Side-chain replacements in a minibinder against a bacterial Hsp90 activator homologue

A proline near the target's N terminus marks one end of the binding site, which continues along a strand and across a neighbouring helical surface. The target is a bacterial Activator of Hsp90 ATPase homologue 1/2-like C-terminal domain-containing protein. All structures and outcomes here are computed predictions, and real binding may differ.

Target sequence: MGNSRPELSPVVNTTMLIRRPPAEVFRAFTDPELTTKIWFTKSSGPVEPGAELRWTWEMYDLSITVRVKEFEQDRRFVIEWQNGPRPTTWEMRFTPYPDDTTKVDLTETGFGGDDPEAVVAWAMGSMGGFTEVLAAAKALLEHDIVLTLVADRHPDGIGGS

Starting binder, 67 residues: GEKRTFILKWYTADSVLQLNLTSEDENLIKLLEEFSKEFEEAIKDPNFDGEDFLKMIRELYEKYDAQ

The two are predicted to dock like this:
Amino acid sequence: MGNSRPELSPVVNTTMLIRRPPAEVFRAFTDPELTTKIWFTKSSGPVEPGAELRWTWEMYDLSITVRVKEFEQDRRFVIEWQNGPRPTTWEMRFTPYPDDTTKVDLTETGFGGDDPEAVVAWAMGSMGGFTEVLAAAKALLEHDIVLTLVADRHPDGIGGS
Amino acid sequence: GEKRTFILKWYTADSVLQLNLTSEDENLIKLLEEFSKEFEEAIKDPNFDGEDFLKMIRELYEKYDAQ
């Protein structure tokens, strides 16, 4: 009877309105000159078609490899990365709104693993992390303020990384 | 049995966490129906948080594994 457990497939959706045009908001998530002010602190290159990139959080001595799966300039991109024991895929979409404003929608799927509680926890972690990065981008683009959210989120360090 | 998917949504100010729970075992589908109702009631409490949610998931699978 053990192999009839319910299959669990989380989906994360996060949304933020950023009061800047799509090209500017898109650049905040694709150009290392900007991404390293809001998220990771080092990148091996820009988000661009077919790229395989190394993102590093230097304060945590943590690096990951990410793969750009789809790319539409100023409109969307799709990235595959390792989130838990299996890779997940996330898409960032940039929809133009009136008055030089962009709606950013982020969707992550593909969470899985043998421990259902852990699977949900990884999805919840992404939900929180994406909210923080979108807020940091909003502060940078709208107000020219660099927040230290990533460093300040884990003042005692990331356990078990 | 035929596959059935139960869709649970937990909303925050800017995000939705959607859980798709799928089973084709008739006895376990009844368990998931009850869980879905418990979840819908639980999230009406403004103090319901992520740790409460993780606990509900853990307990669901513990009940299942104890069958």

The binder pairs its second strand with the target's strand and rests its second helix against the helical surface. Each variant is made from the current lead, the best design so far, and compared with it. Replacements are always in the binder and carry forward only when the lead changes.

1. What is the net effect of p.Phe53Leu, which replaces a second-helix ring resting on target Val120? A predicted gain in binding, making this the current lead. Leucine keeps the contact, while binder Asn20 gains packing on target Ser9 and binder Trp10 and Leu19 lose contacts with the helical surface. The smaller side chain may let the two proteins settle together more comfortably.

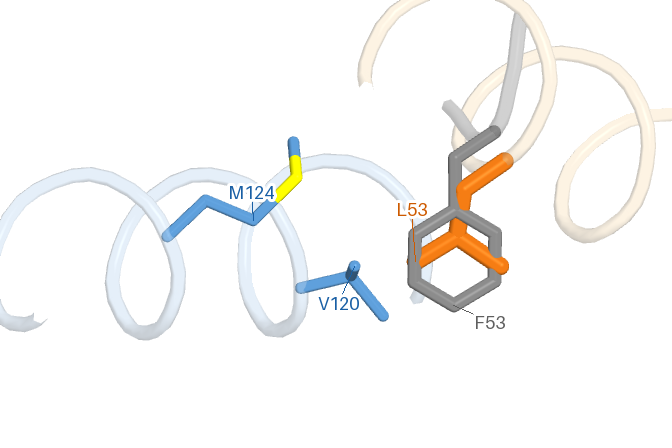
The p.Phe53Leu replacement, with the old side chain gray, the new one orange, and target Val120 and Met124 blue. Dashes in these pictures mark polar contacts in a single prediction; some don't hold up in repeat predictions, and the text doesn't count them.

2. Thr22, in the binder's second strand, pairs with target Glu7 through the backbone. After p.Thr22Arg, how well does this binder bind? About as well as before, by prediction. Arginine keeps the pairing and adds a salt bridge to Glu7, whose benefit may be offset by the cost of restraining a long side chain.

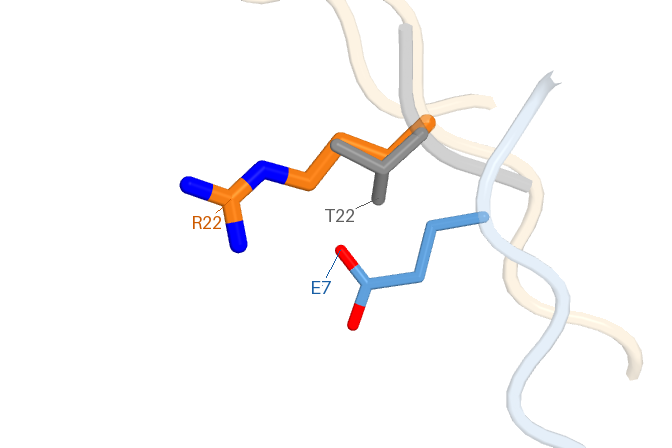
The p.Thr22Arg replacement beside target Glu7.

3. Leu28, in the binder's first helix, only grazes target Asn3. Weaker or stronger: the binder with p.Leu28Thr? Stronger in the prediction, and it becomes the current lead. Threonine hydrogen-bonds to the backbone of target Ser4, as binder Tyr64 ceases to, and lies against target Pro6. A small polar residue seems to suit this loop.

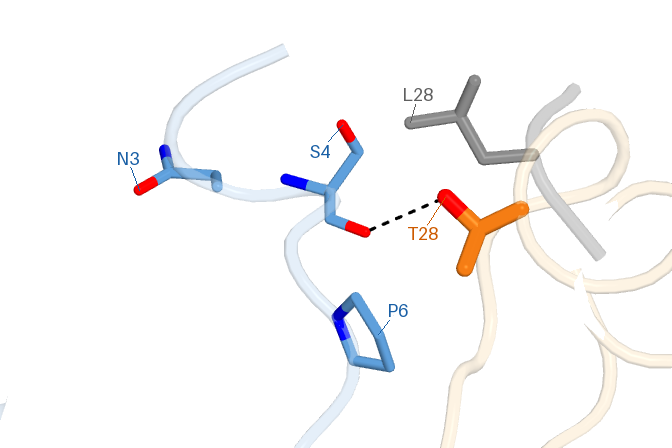
The p.Leu28Thr replacement with target Asn3, Ser4 and Pro6.

4. Binder loop residue Asp25 touches target Ser4, and second-helix Tyr64 covers target Ser4, Arg5 and Pro6. Is p.Asp25Ile + p.Tyr64Met predicted to strengthen or weaken binding? To weaken it greatly. No reliable bound arrangement emerges, so contacts cannot explain the loss, and neither replacement can be blamed alone.

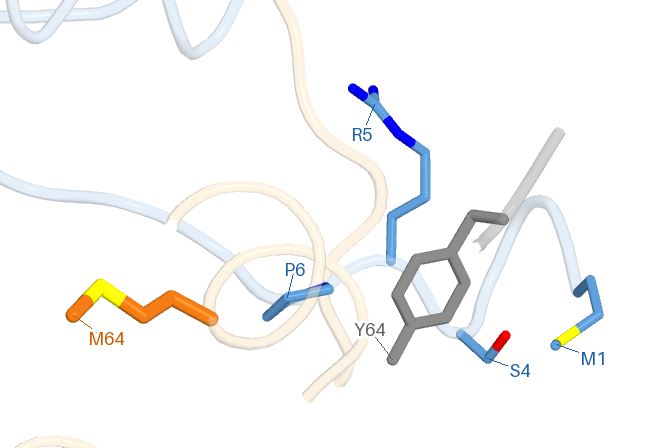
The p.Tyr64Met replacement, overlaid on the earlier pose, with target Ser4, Arg5 and Pro6.

5. What happens to affinity when p.Leu19Asp replaces a second-strand leucine lying against target Leu8 and Pro10? Predicted affinity falls sharply. Aspartate finds no stable partner, the binder shifts, and backbone bonds to target Ser9 and Thr15 disappear. A charge is probably costly against this nonpolar patch.

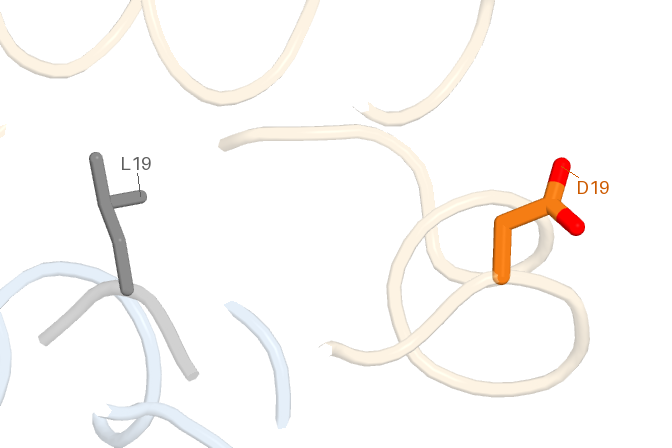
The p.Leu19Asp replacement, with the old binder overlaid on the new pose.

6. Second-strand Ser15 hydrogen-bonds to target Thr14 and Thr131 and touches target Met127. How should p.Ser15Pro rank against the current lead? Far below it in predicted binding. Proline still touches Thr14 and Met127, but serine's hydrogen bonds vanish, as do those from binder Asp14 to target Thr15 and Thr131. Proline's rigid ring and missing amide hydrogen may distort the adjoining loop.

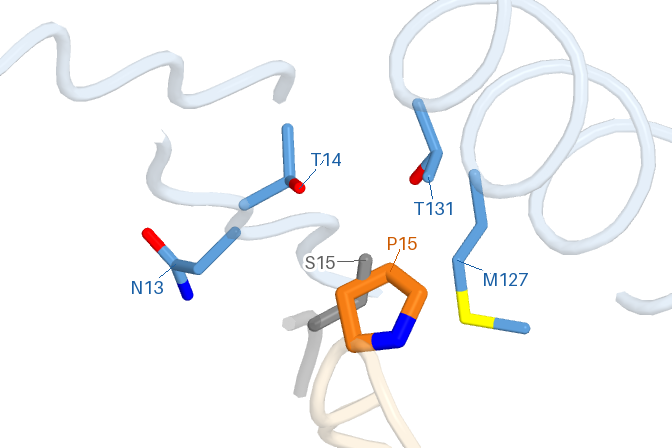
The p.Ser15Pro replacement with target Asn13, Thr14, Met127 and Thr131.

7. Gly50, in the binder's second helix, scarcely reaches target Met124. What is the net effect of p.Gly50Met? A net loss in predicted binding. The new methionine does lie against Met124, while binder Ser15 loses its packing on target Thr14. Added bulk may disturb the fit elsewhere, though the contacts leave this uncertain.

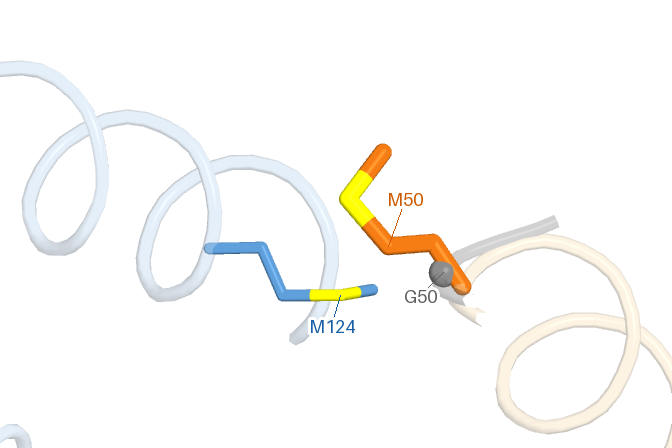
The p.Gly50Met replacement beside target Met124.

8. Second-strand Leu21 rests on target Leu8. After p.Leu21Tyr, how well does this binder bind? It is expected to bind far less well. Tyrosine keeps that contact and also reaches target Pro6, so the contacts offer little explanation. The ring may simply be too bulky here.

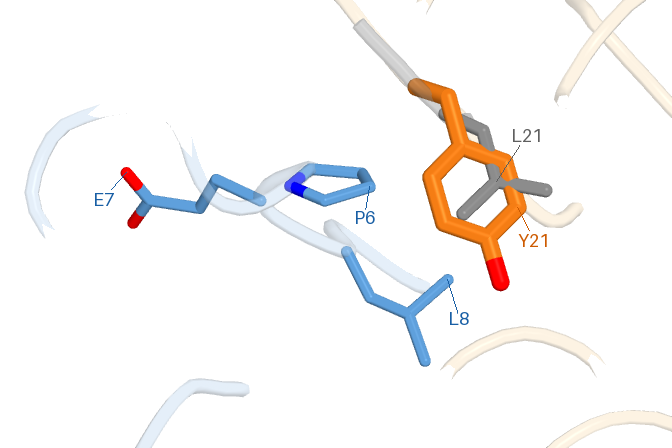
The p.Leu21Tyr replacement with target Pro6, Glu7 and Leu8.

9. In the binder's second helix, Leu53 touches target Val120, and Leu54 touches target Glu117, Val120, Ala121 and Met124. Weaker or stronger: the binder with p.Leu53Val + p.Leu54Arg? Neither, as computed. Valine hardly reaches Val120, and arginine gives up Val120 and Ala121 but forms a salt bridge with Glu117. That bridge, with new contacts from binder Leu17 to target Met124 and Met127, may balance the lost packing.

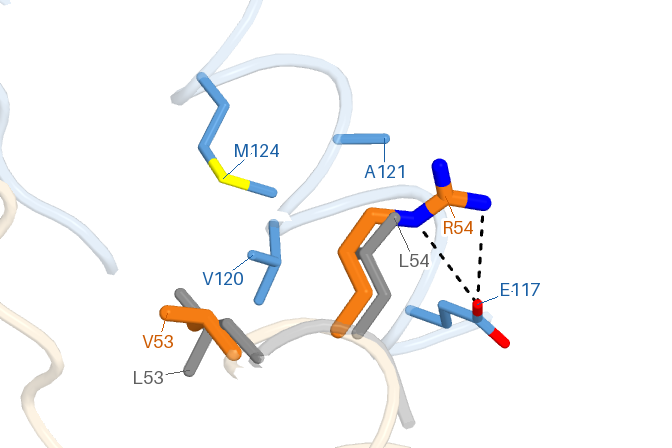
The p.Leu53Val + p.Leu54Arg replacements with target Glu117, Val120, Ala121 and Met124.

10. Binder loop residue Asp14 bonds to the backbone of target Thr15 and to target Thr131, while binder Leu21 meets target Leu8. Is p.Asp14Gln + p.Leu21Asn predicted to strengthen or weaken binding? To weaken it severely. The binder shifts, glutamine bonds to target Asn13, and asparagine loses Leu8. Binder Val16 now pairs with target Val11, suggesting that the strand slips out of register, through either replacement or both.

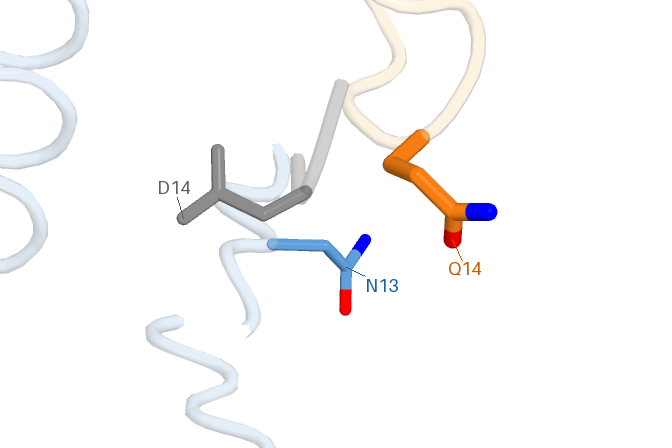
The p.Asp14Gln replacement near target Asn13, with the old binder overlaid on the new pose.

11. Binder Leu19 sits on target Leu8 and Pro10, and second-helix Arg58 forms a salt bridge with target Glu117. What happens to affinity with p.Leu19Tyr + p.Arg58His? Modelled affinity drops steeply. Tyrosine additionally reaches target Val120, histidine makes a hydrogen bond in place of the bridge, and binder Asp14 loses target Thr15 and Thr131. Crowding, lost charge pairing or both could be responsible.

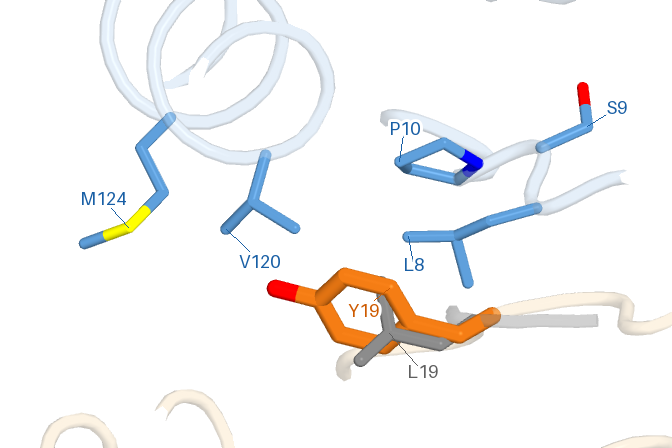
The p.Leu19Tyr replacement with target Leu8, Pro10 and Val120.

12. How should p.Asp14Lys, which changes only the loop aspartate bonded to target Thr15 and Thr131, rank against the current lead? Below it in predicted binding. Lysine makes a backbone hydrogen bond with Thr131 but loses the pairing with Thr15. A long, positive side chain probably fits this loop less well.

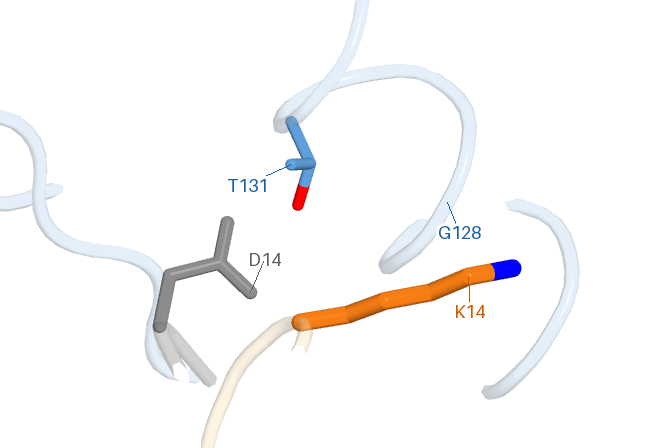
The p.Asp14Lys replacement near target Gly128 and Thr131, with the old binder overlaid on the new pose.

13. Second-strand Asn20 bonds to the backbone of target Ser9 through both its backbone and its side chain, and binder Arg58 pairs with target Glu117. What is the net effect of p.Asn20Leu + p.Arg58His? A large predicted loss. The binder cannot be placed reliably, leaving its contacts unknown. Both variants containing His58 fare badly, but neither isolates it.

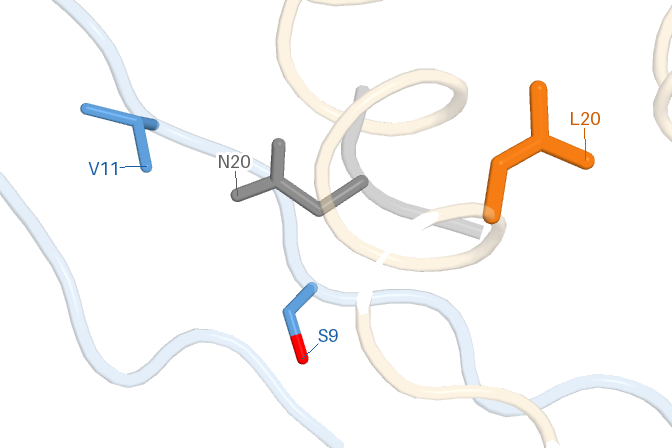
The p.Asn20Leu replacement, overlaid on the earlier pose, with target Ser9 and Val11.

14. Binder Asp14 holds target Thr15 and Thr131, and binder Thr28 meets target Ser4 and Pro6. After p.Asp14Asn + p.Thr28Ser, how well does this binder bind? Predicted binding is about as before. Asparagine preserves aspartate's bonds, while serine only brushes the target loop and binder Leu21 and Ser23 pick up contact with target Pro6. Shape may matter more than charge at position 14, and threonine's hydrogen bond appears dispensable in this combination.

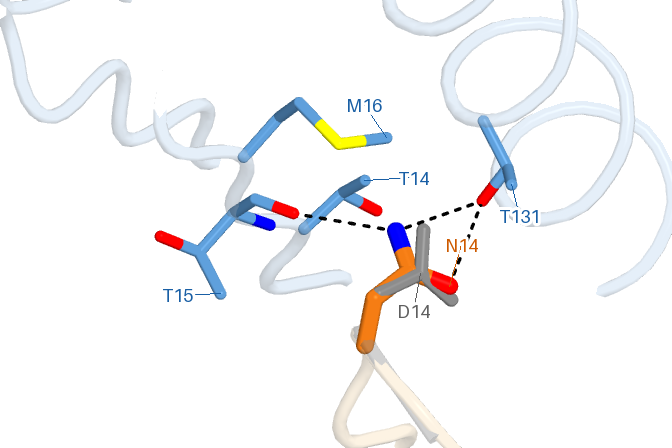
The p.Asp14Asn replacement with target Thr14, Thr15, Met16 and Thr131.

15. In the binder's loops, Asp14 bonds to target Thr15 and Thr131, and Asp25 touches target Ser4. Weaker or stronger: the binder with p.Asp14Ile + p.Asp25His? Much weaker by prediction, with no dependable bound structure. Branched, nonpolar isoleucine may suit its polar surroundings poorly, but histidine's share of the loss cannot be separated out.

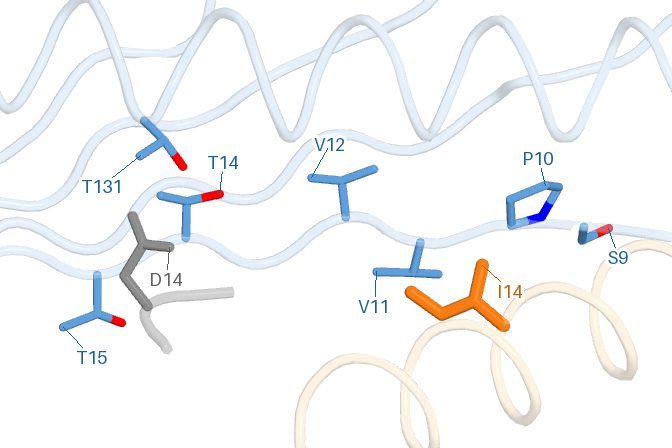
The p.Asp14Ile replacement, overlaid on the earlier pose, with target Thr14, Thr15 and Thr131.

16. Binder Ser15 bonds to target Thr14 and Thr131, and binder Tyr64 lies across target Ser4, Arg5 and Pro6. Is p.Ser15Gly + p.Tyr64Val predicted to strengthen or weaken binding? To strengthen it, and this becomes the current lead. Valine retains tyrosine's partners, while glycine makes only glancing contact. Binder Asp14 leaves target Thr15, makes backbone hydrogen bonds with target Thr14 and Thr131, and settles against target Met127 and Gly128. Glycine may permit a rearrangement that proline prevents, though either replacement could supply the gain.

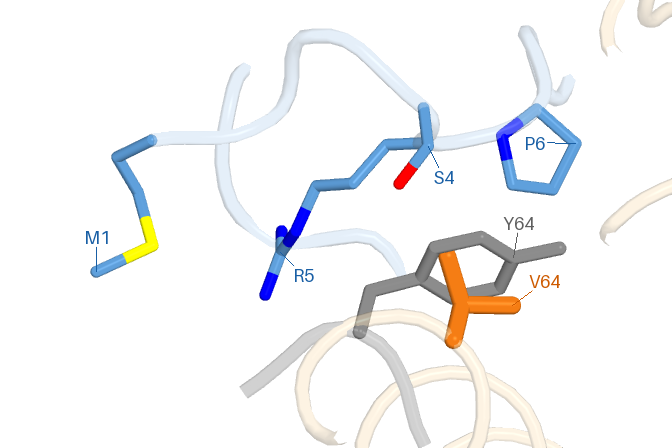
The p.Tyr64Val replacement with target Ser4, Arg5 and Pro6.

The best design overall carries p.Ser15Gly + p.Leu28Thr + p.Phe53Leu + p.Tyr64Val. It is predicted to bind far better than the start, with a confidently modelled interface.

Final sequence: GEKRTFILKWYTADGVLQLNLTSEDENTIKLLEEFSKEFEEAIKDPNFDGEDLLKMIRELYEKVDAQ

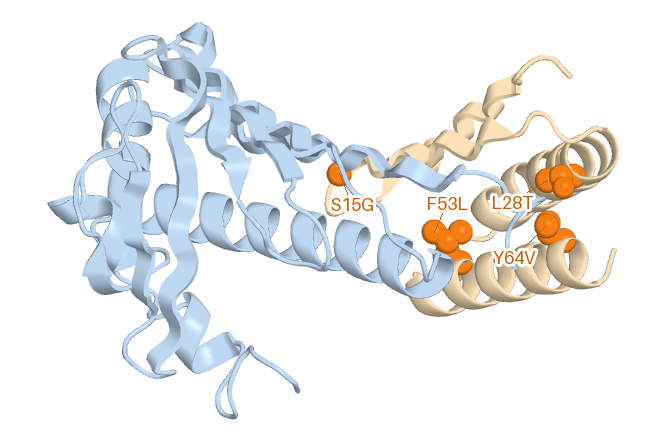
The final complex, with the target pale blue, the binder pale orange and side chains that differ from the start as orange spheres.

The predictions favor a binder whose residues 16, 18, 20 and 22 pair through the backbone with target Asn13, Val11, Ser9 and Glu7. Between them, leucines at binder positions 19 and 21 cover target Pro6, Leu8 and Pro10. Aliphatic side chains at binder positions 17, 53, 54 and 57 meet the helical surface around target Val120 and Met124, while binder Arg58 and Asp65 complement the charges of target Glu117 and Arg5.

Around target Pro6, the favored binder has a small polar residue at 28 alongside Leu32 and Tyr61. At the other end of the site, it has a short polar residue at 14, either aspartate or, tested only in combination, asparagine. Glycine at 15 and valine at 64 are favored as a pair. The predictions argue against lysine at 14, proline at 15, aspartate at 19, tyrosine at 21 and methionine at 50. Against this target, they favor well-fitting side chains on an intact strand pairing over bulk that merely adds contact.